User: The target is a bacterial ThiS family protein: MAHVVFTQQLRRFIETPELDVDAANLRAALDAVFAAHPRLRGYVLDEQGHLRPNVVAFVDGVRSADRAALADPLRPDSRVHVMQALSGG

The starting minibinder is: PPNLTEEEIQERLWDLAWKVAREVETEEKIIRIAREFLEEYGGGKLSDDQVEMFVDEAVWVWKSVRKR

Here is the predicted structure of the unmutated complex.
Amino acid sequence: MAHVVFTQQLRRFIETPELDVDAANLRAALDAVFAAHPRLRGYVLDEQGHLRPNVVAFVDGVRSADRAALADPLRPDSRVHVMQALSGG
Amino acid sequence: PPNLTEEEIQERLWDLAWKVAREVETEEKIIRIAREFLEEYGGGKLSDDQVEMFVDEAVWVWKSVRKR
Repeated sequence: MAHVVFTQQLRRFIETPELDVDAANLRAALDAVFAAHPRLRGYVLDEQGHLRPNVVAFVDGVRSADRAALADPLRPDSRVHVMQALSGG
Repeated sequence: PPNLTEEEIQERLWDLAWKVAREVETEEKIIRIAREFLEEYGGGKLSDDQVEMFVDEAVWVWKSVRKR
């Protein structure tokens, strides 16, 4: 199962969950996470279901490029890290 | 050095942390690497709070790699 972990600079706002999911691609992995932790969805995805501009996902240390499709393939032992950039402008 | 946004600086720091995490043996070393990176690219653009947060994220990446 793929291991999904969220880091947010914002330990003060929300606990960062860590769980294993059975998913073939990044979108499926995120959907499984959101089924278990629905409060995270709006934090990670916009209203169109795209990765928010200040959110970055790494699949096995490689940054996901397509914020809309989230089609990055996962291996059974993949590690997904979801990170939120500070918007300070 | 390029004129990077704060978001770009943070993302590049994450990339660096991922790249070096297997070779860096201590939390002290990853903190030093992160701070040196932020001094070089951030140079007065980042608030102290932002620097601390970016360093914390780099440490978190490092810990994640070393947990297996």

Expert: All structures and shifts in binding here come from a model's prediction of each variant's interface, not from measurement.

User: What does W18S do to the binder?

Expert: It gives a poorer predicted binder. W18, on helix 1, lies against the target's F58, G61 and H81, and with serine the binder has no reliable placement. Serine is probably too small and polar to cover that patch.

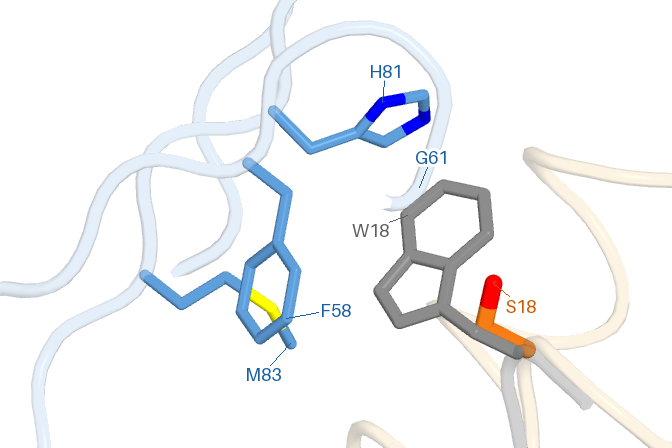
W18S overlaid on the earlier pose, with the old side chain gray, the new one orange and target residues F58, G61, H81 and M83 blue. Only one of the repeated predictions is pictured each time, with dashes for its possible hydrogen bonds; the text goes by what most predictions agree on, which may be fewer bonds.

User: What about E6L, F54R and E57I together?

Expert: This mutant ranks worse than the start, and its pose is uncertain. Leucine and isoleucine side chains cannot replace the hydrogen bonds from E6 to the target's G89 backbone and from E57 to target T7. F54 has no steady contact to lose. No single change can be blamed.

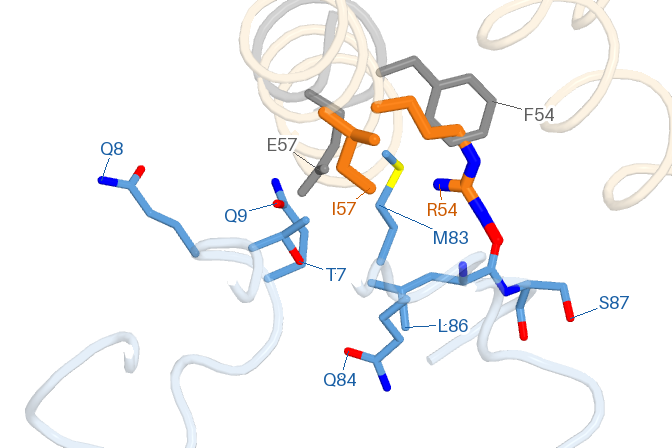
E57I and F54R, with target T7, Q9 and L86.

User: And E11D, W60L and V61M?

Expert: Predicted affinity is about the same, so the start remains the current lead. D11 keeps the salt bridge to target R63 but loses V56. W60 spans the target's V5, F6, T7, H81 and M83, whereas leucine reaches only V5. M61, like valine, meets target M83. A new hydrogen bond from binder Q10 to the target's Q84 backbone may offset the losses.

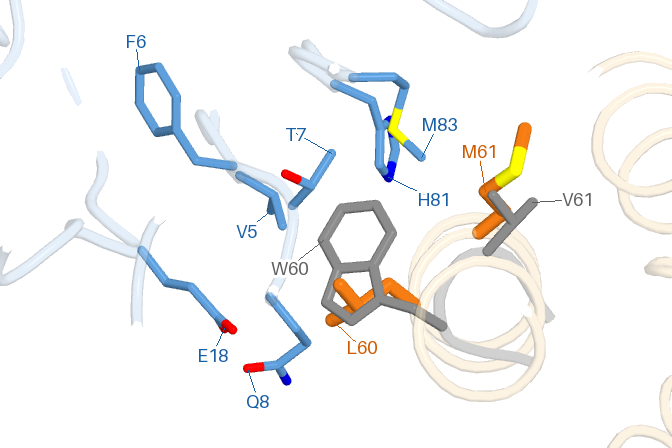
W60L and V61M, with target V5, F6, T7, H81 and M83.

User: How do E7N, W18I and W60N fare?

Expert: They rank worse, with no dependable pose. E7 originally rests on target A85, and both tryptophans cover the target's strands. Losing both large rings plausibly removes too much packing, though the changes are not separated.

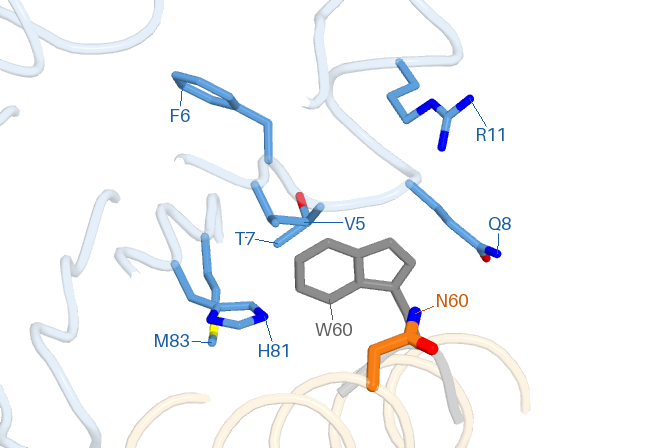
W60N, with target V5, F6, T7, H81 and M83.

User: What happens with E7Q?

Expert: Predicted affinity is higher, and this mutant becomes the current lead. Glutamine keeps the contact with target A85 and adds a hydrogen bond to the target's P53 backbone. Its amide can donate to a carbonyl, which glutamate cannot, and that may explain the gain.

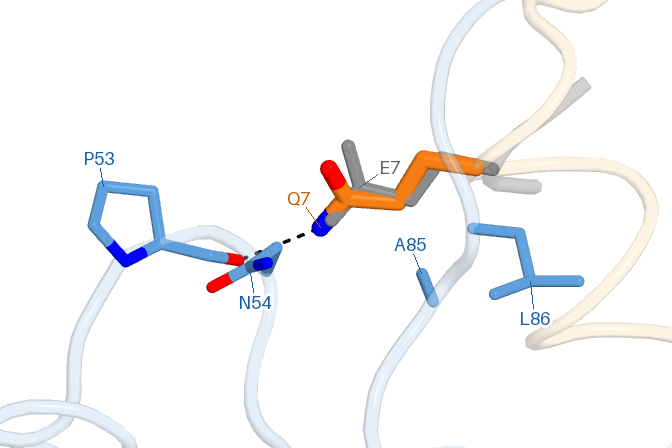
E7Q, with target P53, N54, A85 and L86.

User: With Q7 in place, what does W60I do?

Expert: It ranks worse. The broad contact from this helix 3 position to target V5, F6, T7, H81 and M83 shrinks to a graze of Q8, and binder E57 loses its hydrogen bond to target T7. New contacts elsewhere, including binder S64 with target R79, apparently do not compensate.

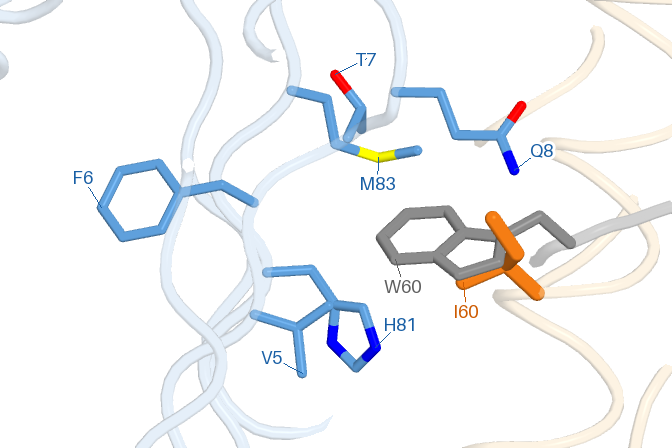
W60I, with target V5, F6, T7, Q8, H81 and M83.

User: What about E6D, E11D and D15Q?

Expert: The result is a poorer predicted binder, in a shifted pose. Position 6 trades a hydrogen bond to the target's G88 backbone for contact with L86 and S87. D11 still pairs with target R63, but Q15 gives up its salt bridge to that arginine and only brushes G61. Binder Q7 also loses target P53 and A85, so the cost may be spread over several positions.

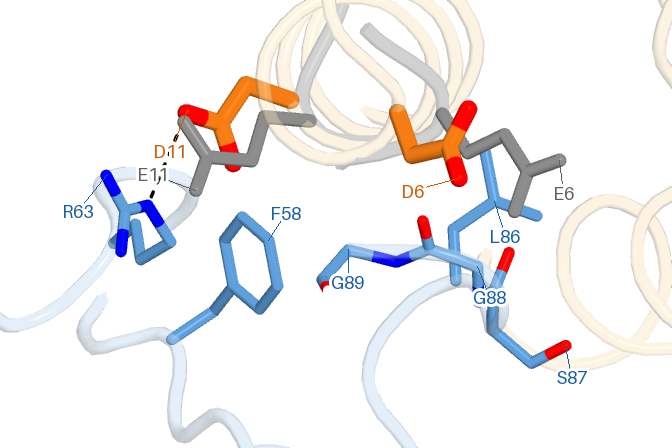
E6D and E11D, with the old binder overlaid on the new pose near target R63, L86 and S87.

User: And R68Q?

Expert: It ranks about level and is not kept. The binder's terminal arginine has no steady target contact. Glutamine settles against target R79, apparently adding little.

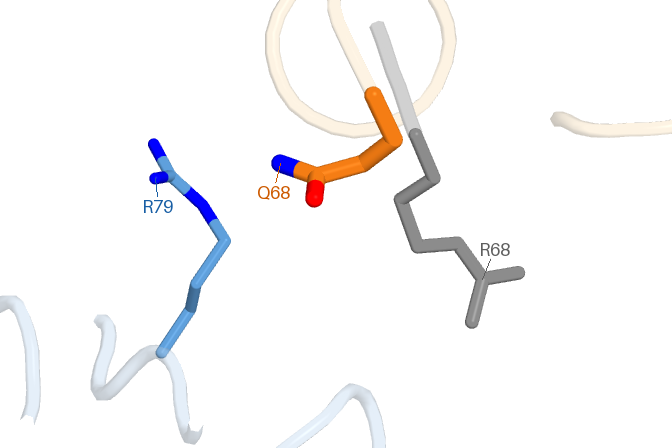
R68Q, with target R79.

User: How does Q50E compare?

Expert: Predicted affinity is essentially unchanged. Either side chain only skims target G88, so the added charge seems to have little to act on.

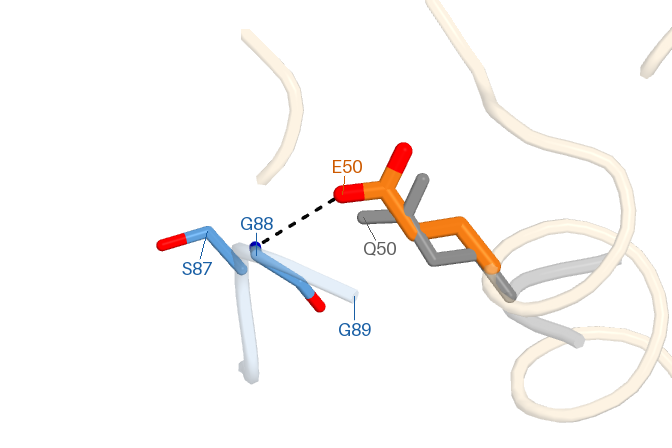
Q50E, with target S87, G88 and G89.

User: What does D56A do?

Expert: It ranks about the same, and the current lead stands. Alanine drops a faint contact with target Q8, suggesting that the aspartate contributes little.

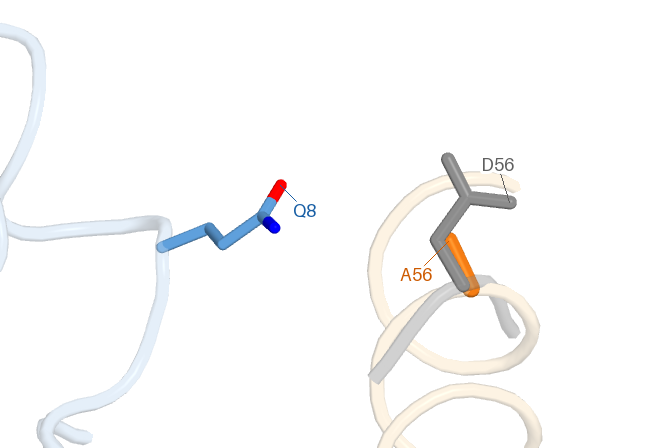
D56A, with target Q8.

User: What about W18F?

Expert: This is a far better predicted binder and becomes the current lead. Phenylalanine meets the same target residues as tryptophan: F58, G61 and H81. Elsewhere, the backbone of binder S64 gains a hydrogen bond to target R79, while binder Q10 loses packing against target L86. The smaller ring may seat more comfortably, but the contacts alone do not explain so large a gain.

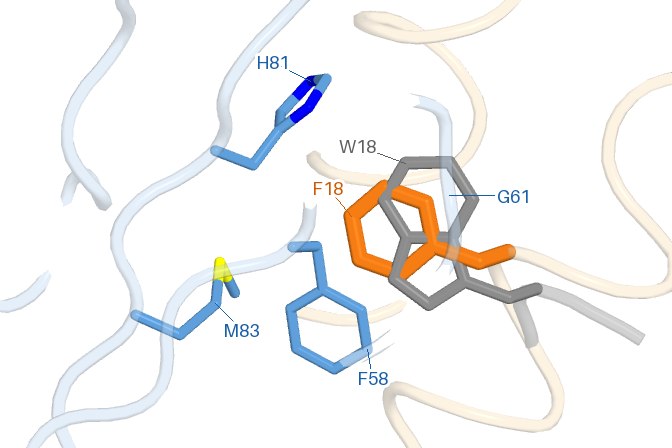
W18F, with target F58, G61, H81 and M83.

User: And adding E6P, E11I and R68Q?

Expert: The mutant ranks better, and all three changes join the current lead. I11 gives up the salt bridge to target R63 and instead nestles against V56, R63 and A85, a plausible home for a nonpolar side chain. P6 leaves target S87 and just grazes L86, while Q68 has no steady contact. Binder Q7 moves its hydrogen bond from the target's P53 backbone to that of L86, which binder F54 now also touches. The credit cannot go to any one change.

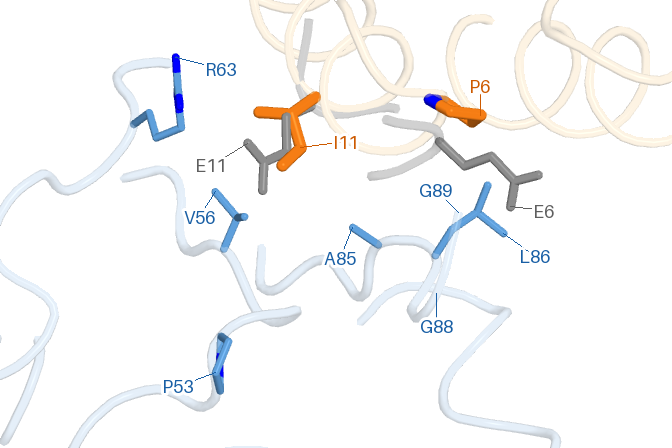
E11I and E6P, with target V56, R63, A85 and L86.

User: What happens with F18V?

Expert: Predicted affinity is far lower. Valine still touches target F58 and G61 but no longer reaches H81, and binder I11 loses target R63. A short, branched side chain seems unable to span the patch as a ring does.

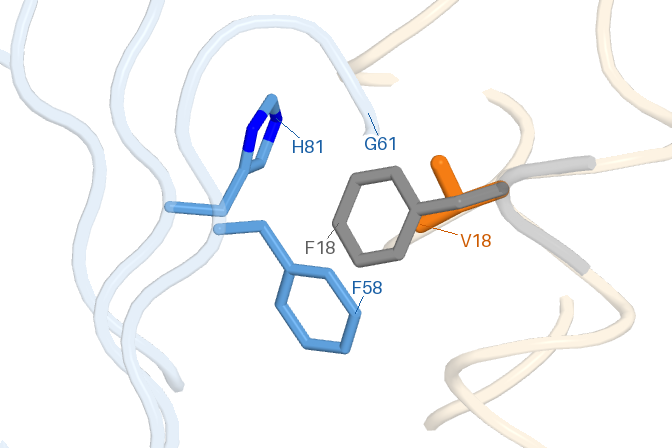
F18V, with target F58, G61 and H81.

User: How does I11R fare?

Expert: It ranks worse. Arginine keeps target V56 but loses A85 and brings a positive charge close to R63, where repulsion is likely. Binder Q7 also loses its hold on target A85 and L86.

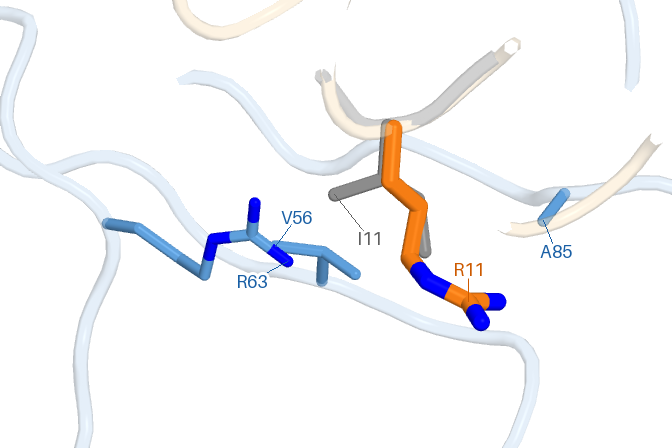
I11R, with target V56, R63 and A85.

User: What about Q7Y, F18W and S64Y?

Expert: Together they make a far poorer predicted binder. Y7 bonds to the target's P53 backbone instead of L86 and adds contact with N54. W18 keeps the same neighbours as phenylalanine, and Y64 still bonds to target R79 and H81. However, binder W60 loses target F6 and M83, and binder F54 loses target L86. Undoing W18F probably contributes, though the tyrosines' effects are not isolated.

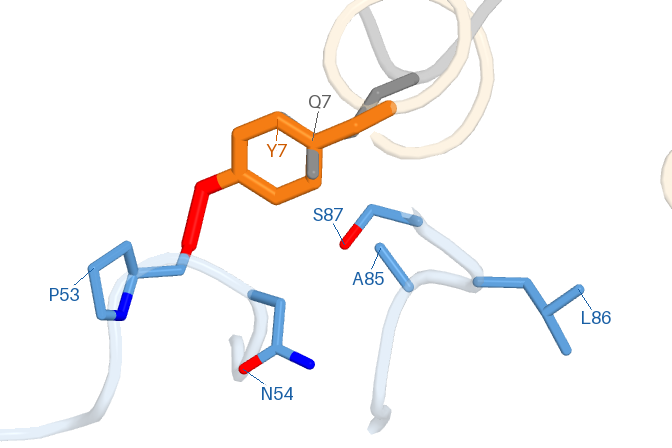
Q7Y, with target P53, N54, A85 and L86.

User: And S64N?

Expert: The ranking hardly moves, so serine stays. Asparagine keeps the hydrogen bond to target H81 and loses the backbone bond to R79, which therefore looks dispensable.

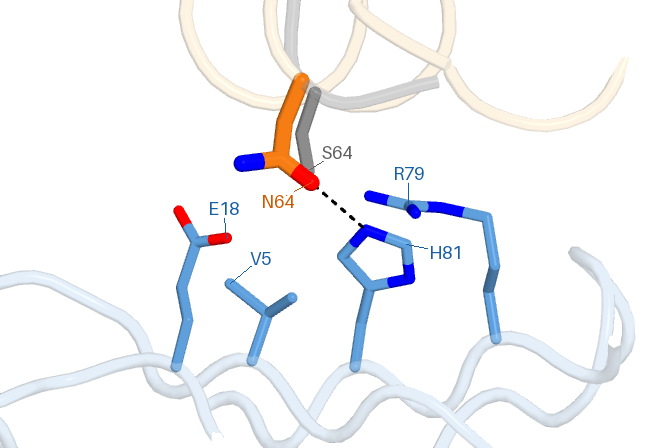
S64N, with target R79 and H81.

User: Which design ranks best overall?

Expert: The current lead, carrying E6P, E7Q, E11I, W18F and R68Q, is a far better predicted binder than the start. Its sequence is: PPNLTPQEIQIRLWDLAFKVAREVETEEKIIRIAREFLEEYGGGKLSDDQVEMFVDEAVWVWKSVRKQ

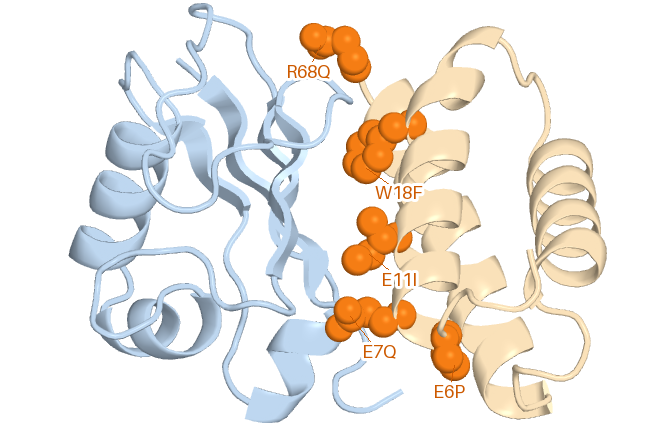
The final complex, with the target pale blue, the binder pale orange and side chains that differ from the start as orange spheres.

User: What does this target want from a binder?

Expert: The predictions favor aromatic side chains across its strands. Phenylalanine at binder position 18 covers target F58, G61 and H81. Binder W14, never varied here, lies over target V56, F58 and M83 through A85. Binder W60 spans target V5 through T7, H81 and M83, although leucine is tolerated there alongside E11D and V61M.

Around that core, they favor glutamine at binder position 7, which joins Q10 in hydrogen bonding to the target's L86 backbone. The best design also sets a nonpolar I11 and an acidic D15 beside target R63. Binder positions 50, 56, 64 and 68 tolerate the single changes tried. The predictions argue against small side chains at 18, isoleucine at 60 and a positive charge at 11.